# Shaping a minibinder against a Sphingobium acyl-CoA thioesterase

The starting design is an 85-residue minibinder, two helices joined by an acidic loop, set against an acyl-CoA thioesterase from an unclassified Sphingobium.

Starting design: SHEDELAEARHRLWLENMQAMQKLQQERHKIIKKAFGLSDDDDDDDDGGKRKLSKEEYQKLMKQVWKKMEERQKKYEKEMAKLDQ

Target, possibly one domain of the protein: MPFETITKVRFAHIDGASIVFYPRYFEMLNAAVEDWFALELGVDFRSMHTDRGLGVPTVQLSAEFIAPSTLGEDLTISLTPERVGRSSCTYSAVFAATGQDRLRATGTLVCMNLETQTSEPWPEDIRARMVGVLVPDM

A model of the two together, with the target as the first chain:
Amino acid sequence: MPFETITKVRFAHIDGASIVFYPRYFEMLNAAVEDWFALELGVDFRSMHTDRGLGVPTVQLSAEFIAPSTLGEDLTISLTPERVGRSSCTYSAVFAATGQDRLRATGTLVCMNLETQTSEPWPEDIRARMVGVLVPDM
Amino acid sequence: SHEDELAEARHRLWLENMQAMQKLQQERHKIIKKAFGLSDDDDDDDDGGKRKLSKEEYQKLMKQVWKKMEERQKKYEKEMAKLDQ
Repeated sequence: MPFETITKVRFAHIDGASIVFYPRYFEMLNAAVEDWFALELGVDFRSMHTDRGLGVPTVQLSAEFIAPSTLGEDLTISLTPERVGRSSCTYSAVFAATGQDRLRATGTLVCMNLETQTSEPWPEDIRARMVGVLVPDM
Repeated sequence: SHEDELAEARHRLWLENMQAMQKLQQERHKIIKKAFGLSDDDDDDDDGGKRKLSKEEYQKLMKQVWKKMEERQKKYEKEMAKLDQ
């Protein structure tokens, strides 16, 4: 089962055309990734940053835009890890409301050493949890 | 009908704006990768340290991309407002 979280579309998210402004989707997606780490993988971003010296930036994102989202809607954001590399993770995400997909995305996260500012392998405990929730080969 | 034509026009403007914004977001991701020497492959080797951006260069490039996003959004909003006339 994919990891799911819900985000309400609020005034801060909408633009002058009364629909969600593109960068707000990226902010929502980043928050969903943080929640995924905390609630499913068992490692919140504060622990990653302060205890392990690691960051998890998004380095690639590609999206299919299906329909706009408007004020007051509840967006269900579903995250599915697709591939876990040595220092990366590729995932898919779906934003949906009222039984309709609004945006489908594929993103890539990288494990970054905050001191050296370079890619670093996932800690084995985190990698094992990521692998444990992978969708079987499709 | 006139309403169907307006709905199609609004959808095209929205899609064009979202696609333009995605390109700008991808520019930001390239800046992040360069600033921090990040690689999304599974190699142990990376050369990020050789081509890292200074803090000032990073901040300048990110501000420029954000400014482009703001300008693109204003263009989209003006075009959408014209359809409401």

The first helix lies along the target's strand from Val59 to Phe65 and beside its Tyr22. The loop reaches target Met112, and the second helix meets target Asp15 and Phe21.

Every structure and outcome here comes from computation, with nothing measured at the bench. Each round mutates the parent, the best binder so far, and only favored rounds carry forward.

## The first helix and its neighbors

Round 1. Binder Gln25 touches target Tyr22 and Phe26, and binder His29 touches target Thr58, Val59 and Leu61. What do Gln25His and His29Leu do?

Result: The pair is predicted to boost binding and is kept. His25 adds a hydrogen bond to target Tyr22, and Leu29 rests on target Gln60 and Leu61. Either may outweigh the salt bridge lost between binder Asp44 and target Arg86.

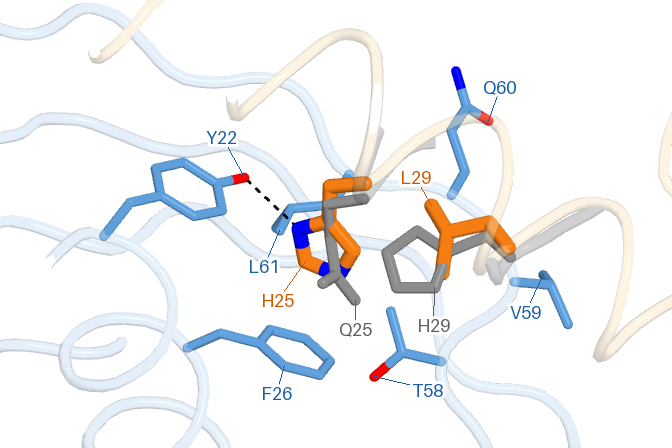
Gln25His and His29Leu, old side chains gray and new orange, with target Tyr22, Phe26 and Thr58 to Leu61 in blue. Throughout, dashed lines are the polar contacts of just the one model drawn; the description keeps to bonds found in a majority of the models.

Round 2. Binder Gln22 touches target Tyr22 and hydrogen-bonds to target Ala63's backbone, while binder Phe36 covers target Met112 and Gln117. What follows from Gln22Leu and Phe36Gly?

Result: Predicted binding is essentially unchanged. Leu22 trades the hydrogen bond for contact with target Phe65, while Gly36 only grazes the surface. A gain and a loss may cancel.

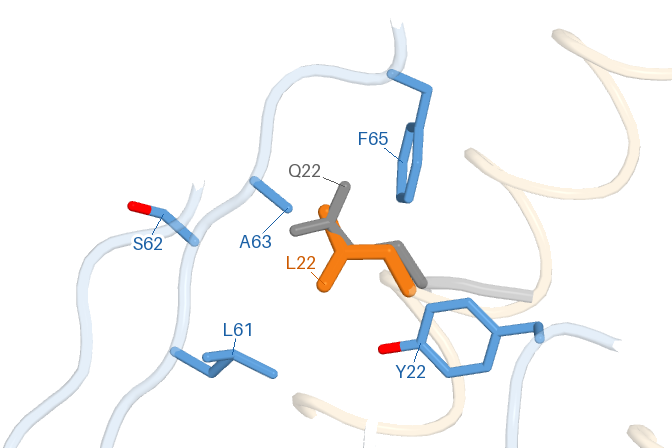
Gln22Leu beside target Tyr22, Ala63 and Phe65.

Round 3. How about Met21Ala, Lys33Glu and Lys52Arg, whose old residues meet target Tyr22, Val59 and the Thr116 backbone, respectively?

Result: The calculation disfavors them. Ala21 and Arg52 keep their partners, but Glu33 leaves target Val59, perhaps for want of lysine's long hydrocarbon stem.

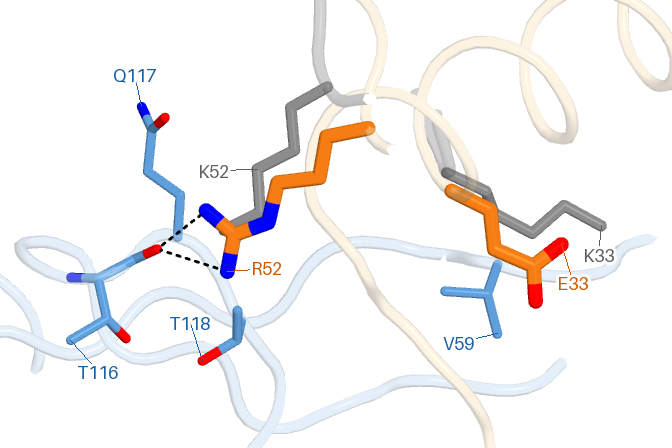
Lys33Glu and Lys52Arg with target Val59 and Thr116.

Round 4. Binder Phe36 lies on target Met112 and Gln117, and binder Glu70 has no stable partner. Do Phe36Tyr and Glu70Met matter?

Result: The prediction hardly moves. Tyr36 meets target Pro57 and Met112, and Met70 finds target Phe21, but binder Leu38 slips off target Val59 and Ser119, possibly offsetting this.

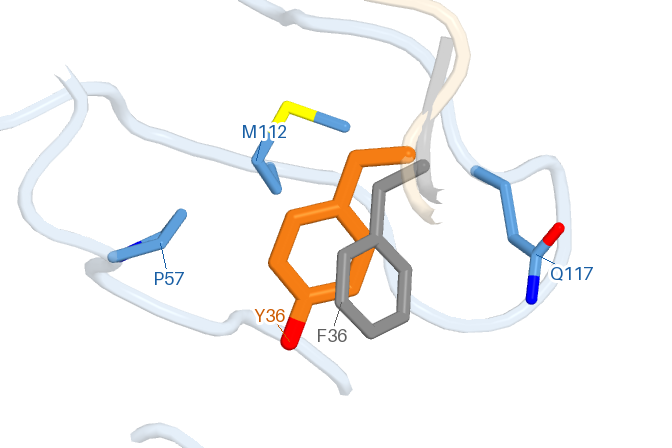
Phe36Tyr near target Pro57, Met112 and Gln117.

Round 5. Binder Leu29 touches target Gln60 and Leu61, and binder Asp40 brushes target Val59. What if Leu29Tyr and Asp40Asn accompany Phe36Tyr?

Result: The set is predicted to diminish binding. Tyr29 contacts target Thr58, Val59 and Leu61, as the original histidine did, hinting that a ring suits this strand less than leucine. Tyr36 keeps phenylalanine's partners, and Asn40 has none.

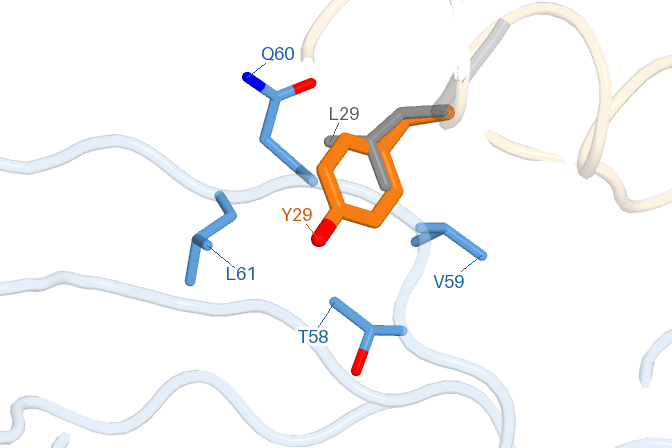
Leu29Tyr over target Thr58 to Leu61.

Round 6. With binder Lys33 on target Val59 and binder Phe36 on target Met112 and Gln117, how do Lys33Pro and Phe36Leu fare?

Result: They are disfavored by the calculation. Pro33 still touches Val59 but may strain the helix, and the smaller Leu36 misses Met112.

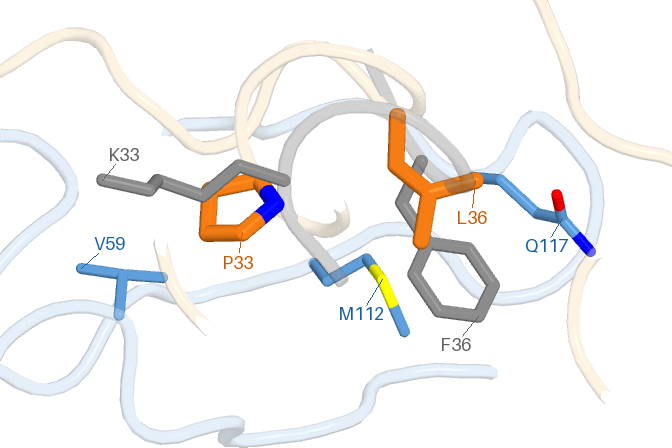
Lys33Pro and Phe36Leu with target Val59, Met112 and Gln117.

## Around target Tyr22 and Phe65

Round 7. Binder Gln22 meets target Tyr22 and Ala63, while binder Ala35 and Met69 skim target Gln117 and Pro23. What comes of Gln22Asn, Ala35Val and Met69Arg?

Result: They are predicted to diminish binding sharply. The shorter Asn22 loses Ala63 and hydrogen-bonds to Tyr22, while binder His25 loses its own bond there, a plausibly costly exchange. Arg69 rests on Pro23, and Val35 holds nothing.

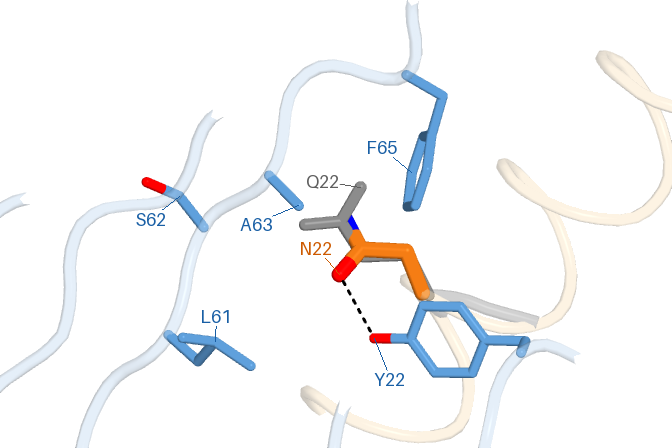
Gln22Asn among target Tyr22, Ala63 and Phe65.

Round 8. Binder Trp14 spans target Ile19 and Phe65 through Pro68, and binder His11 grazes target Ile66. What about His11Phe with Trp14Leu?

Result: The calculation strongly disfavors them and cannot place the binder reliably. There are no new contacts to read, but leucine probably cannot cover what the broad indole ring does.

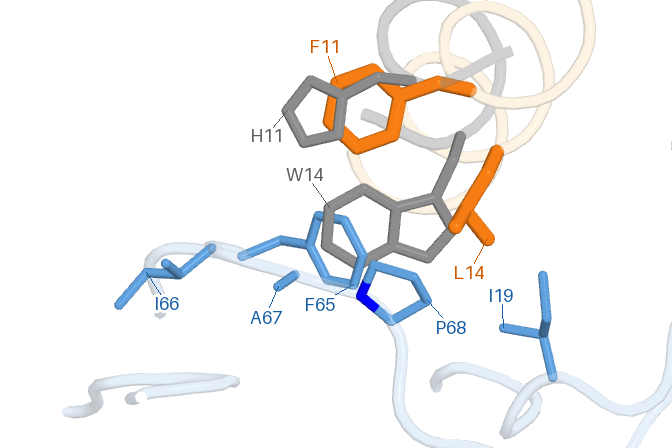
His11Phe and Trp14Leu with target Ile19 and Phe65 to Pro68.

Round 9. Binder Gln19 lacks a steady partner, while binder Met21 and Gln22 touch target Tyr22, the latter also target Ala63. How do Gln19Asn, Met21Gln and Gln22Leu compare?

Result: They are favored by the calculation and join the parent. Leu22 nestles among target Tyr22, Leu61, Ala63 and Phe65, Asn19 reaches Phe65, and Gln21 stays on Tyr22. Leucine plausibly suits this nonpolar patch, now with binder Phe36 intact, though its share is not isolated.

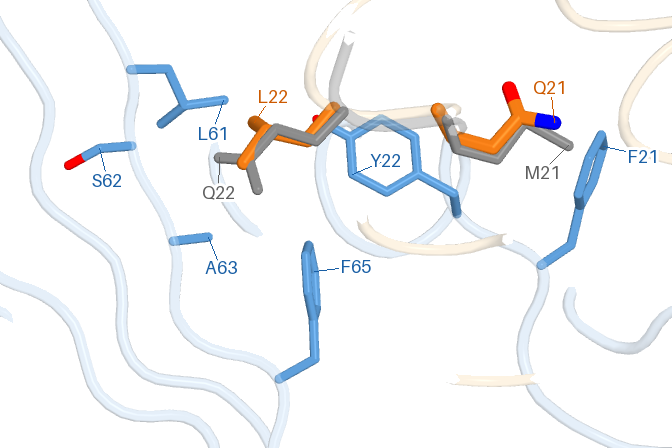
Met21Gln and Gln22Leu by target Tyr22, Leu61 and Phe65.

Round 10. Binder Asn19 and Gln21 touch target Phe65 and Tyr22, and binder Lys52 now only skims target Thr116 to Thr118. What do Asn19Asp, Gln21Lys and Lys52Arg bring?

Result: Binding is predicted to diminish. Lys21 and Arg52 keep the same neighbors, but Asp19 nearly leaves Phe65, perhaps because a negative charge sits poorly against that ring.

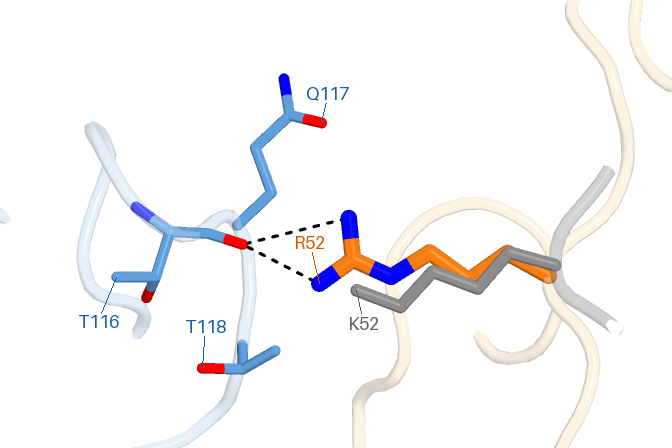
Lys52Arg near target Thr116, Gln117 and Thr118.

## The first helix and the loop

Round 11. Binder Leu22 occupies its nonpolar patch, and binder Leu38 lies among target Pro57, Val59, Val110, Met112, Thr118 and Ser119. What happens with Leu22Met and Leu38Arg?

Result: The pair is heavily disfavored by the calculation. Met22 misses target Ala63, and Arg38 merely brushes Ser119, suggesting that its largely hydrophobic site rejects a charge. Both may contribute.

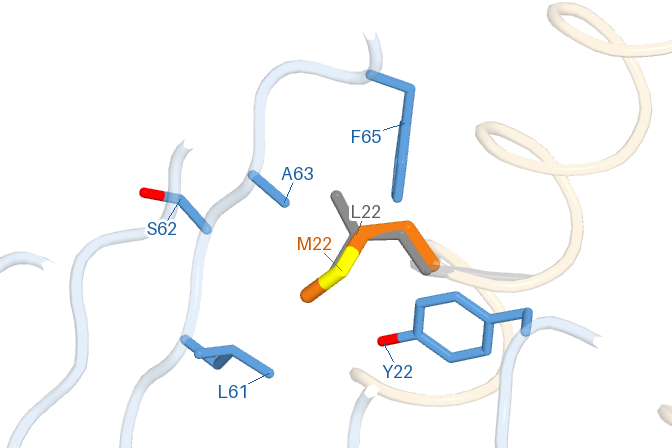
Leu22Met against target Tyr22, Leu61 and Phe65.

Round 12. Binder Leu29 covers target Thr58 to Leu61, while binder Asp40 hovers near target Ser88, Thr108 and Val110. Where do Leu29Ala and Asp40Met lead?

Result: They are predicted to diminish binding. Met40 gains target Val59, Gln60 and Thr108, but Ala29 retains only Val59. The new loop packing apparently cannot repay the loss along the strand.

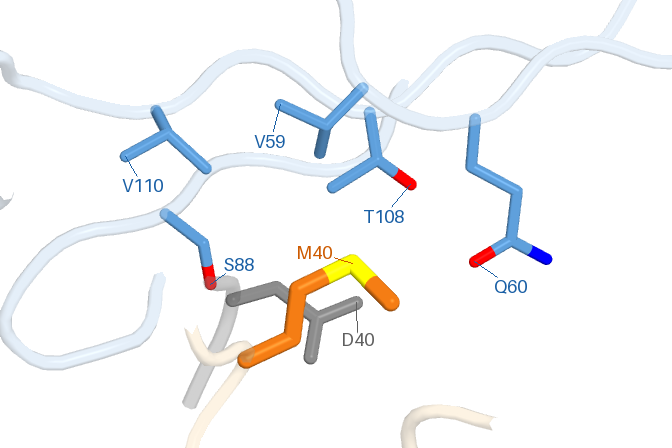
Asp40Met beside target Val59, Gln60 and Thr108.

Round 13. Binder Trp14 sits by target Ile19 and Phe65 to Pro68, and binder Phe36 by target Met112 and Gln117. What of Trp14Leu with Phe36Ser?

Result: Predicted binding diminishes greatly, and no trustworthy arrangement emerges. Trp14Leu is shared with round 8, making it the likely cause, although it is never tested alone.

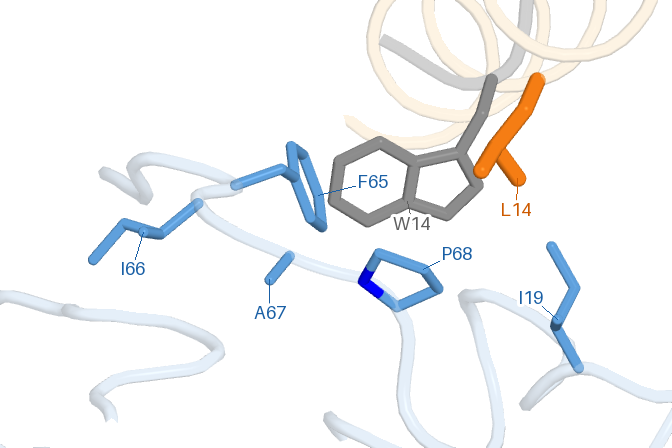
Trp14Leu with target Ile19, Phe65 and Pro68.

Round 14. Binder Leu22 remains between target Tyr22 and Phe65, binder Asp41 hydrogen-bonds to target Arg86, Ser87 and Ser88, and binder Arg51 is unengaged. How do Leu22Asp, Asp41Asn and Arg51Glu turn out?

Result: The calculation strongly disfavors them. Asp22 bonds to Tyr22 but loses target Leu61 and Ala63, and neither Asn41 nor Glu51 holds the target. Charge probably enters a nonpolar site while leaving one whose backbone amides welcome it.

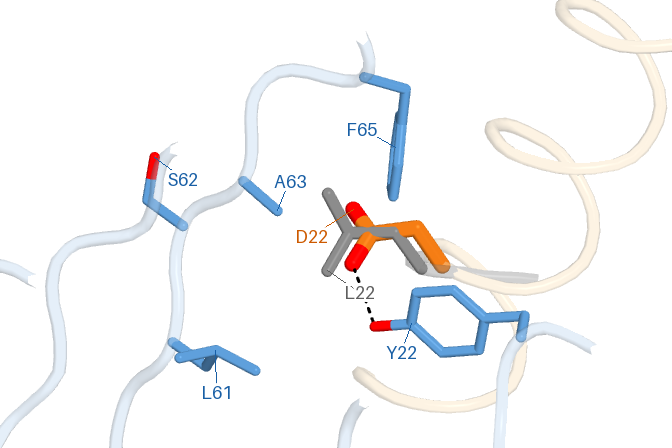
Leu22Asp amid target Tyr22, Leu61, Ala63 and Phe65.

## The second helix and the target's strand

Round 15. Binder Met18 lies among target Tyr22, Tyr25 and Phe65, while binder Gln73 hydrogen-bonds to target Asp15 and touches target Phe21. What if they swap, as Met18Gln and Gln73Met?

Result: The swap is predicted to diminish binding. Gln18 bonds to the Tyr22 backbone but leaves Tyr25, and Met73 keeps Phe21 without the Asp15 bond. Each site seems to prefer its original polarity.

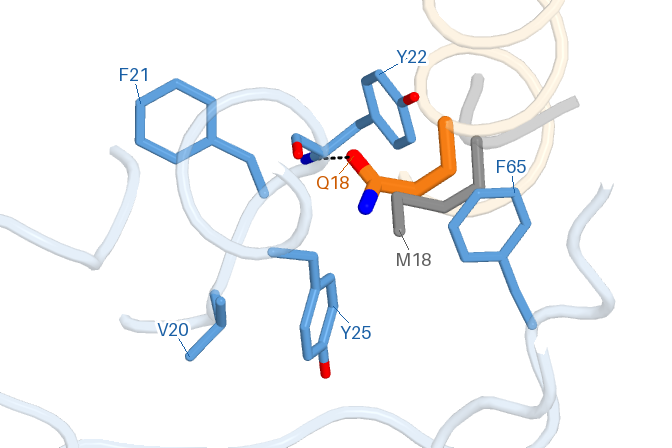
Met18Gln among target Phe21, Tyr22, Tyr25 and Phe65.

Round 16. Binder Ser39 makes a backbone hydrogen bond to target Ser119, and binder Tyr76 touches target Ala17. What do Ser39Pro and Tyr76Phe do?

Result: They are predicted to boost binding and are kept. Pro39 leans on Ser119, Phe76 adds target Ile19, and binder Lys33 gains a bond to target Val59's backbone. A stiffer loop or better nonpolar packing could explain it.

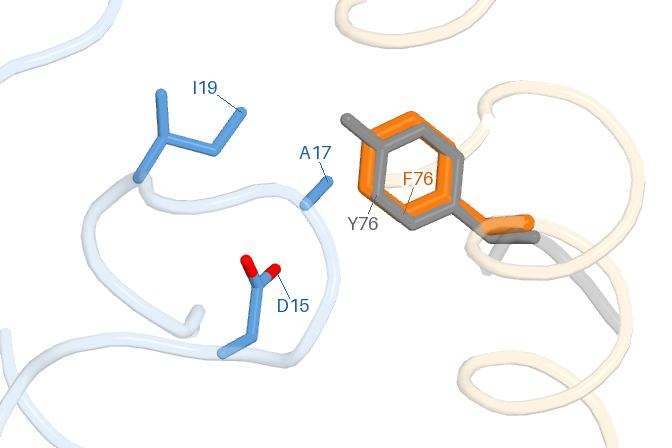
Tyr76Phe near target Asp15, Ala17 and Ile19.

Round 17. Binder Leu22 touches target Tyr22, Leu61 to Ala63 and Phe65, and binder Gln73 meets target Asp15 and Phe21. How about Leu22Met with Gln73Tyr?

Result: Binding is predicted to diminish steeply. Tyr73 keeps both partners, but, as in round 11, Met22 misses Ala63 and binder Asn19 leaves Phe65. Leucine's branched shape may matter, though these small shifts hardly explain so large a drop.

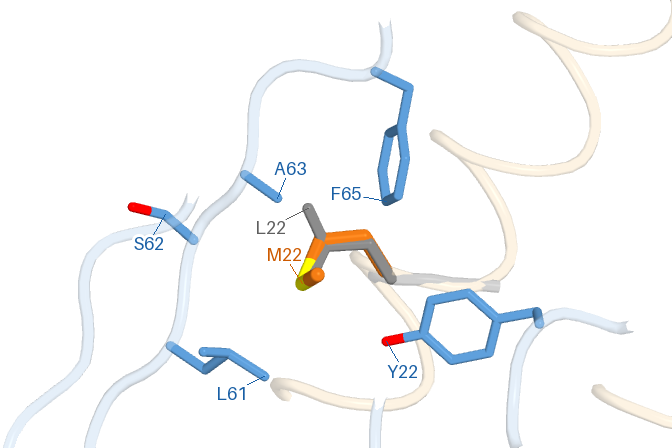
Leu22Met beside target Tyr22, Ser62, Ala63 and Phe65.

Round 18. Binder Lys33 holds target Val59, and binder Gly37 has no lasting contact. Do Lys33Arg and Gly37Val change things?

Result: The calculation finds little difference, so the parent stays. Arg33 adds a hydrogen bond to target Gln60, perhaps worth little in competition with water, and Val37 only skims target Gln117 to Ser119.

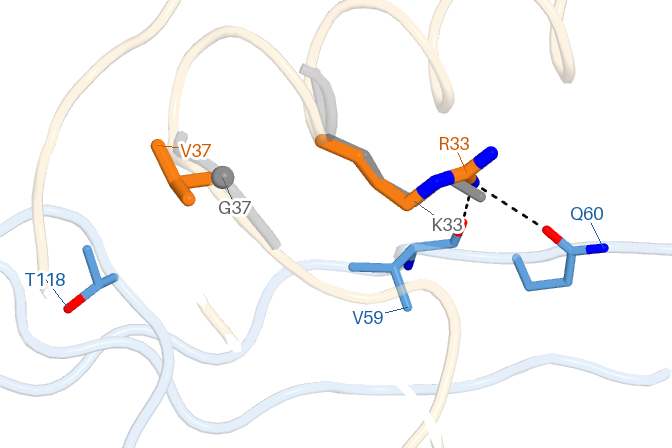
Lys33Arg and Gly37Val with target Val59, Gln60 and Thr118.

## The whole interface

The best design comes from round 16 and is predicted to bind far better than the start, with a confidently modelled interface. It carries Gln19Asn, Met21Gln, Gln22Leu, Gln25His, His29Leu, Ser39Pro and Tyr76Phe.

Final design: SHEDELAEARHRLWLENMNAQLKLHQERLKIIKKAFGLPDDDDDDDDGGKRKLSKEEYQKLMKQVWKKMEERQKKFEKEMAKLDQ

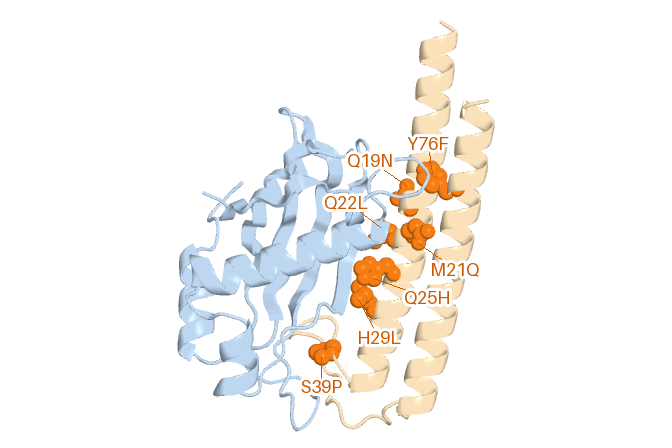
The final complex, target pale blue and binder pale orange, with side chains changed from the start as orange spheres.

So what does this target want? Mutations come in groups here, so single-position lessons are inferences. The predictions favor a nonpolar stripe on the binder's first helix: broad Trp14 by target Phe65 to Pro68, Met18 and Leu22 among the target's aromatic rings, and Leu29 on its strand. Further out, they favor an aromatic ring at binder position 36 and leucine at 38 near target Met112, with binder Phe76 by target Ala17 and Ile19.

Polar groups are favored where they have partners: binder His25 with target Tyr22, binder Lys33 with target Val59's backbone, binder Gln73 with target Asp15, and a binder loop aspartate, Asp42 in the final model, with target Arg86 to Ser88. The predictions argue against shrinking binder Trp14 or Leu29, putting charge at binder positions 22 or 38, replacing Leu22 even with methionine, or placing proline at helical position 33.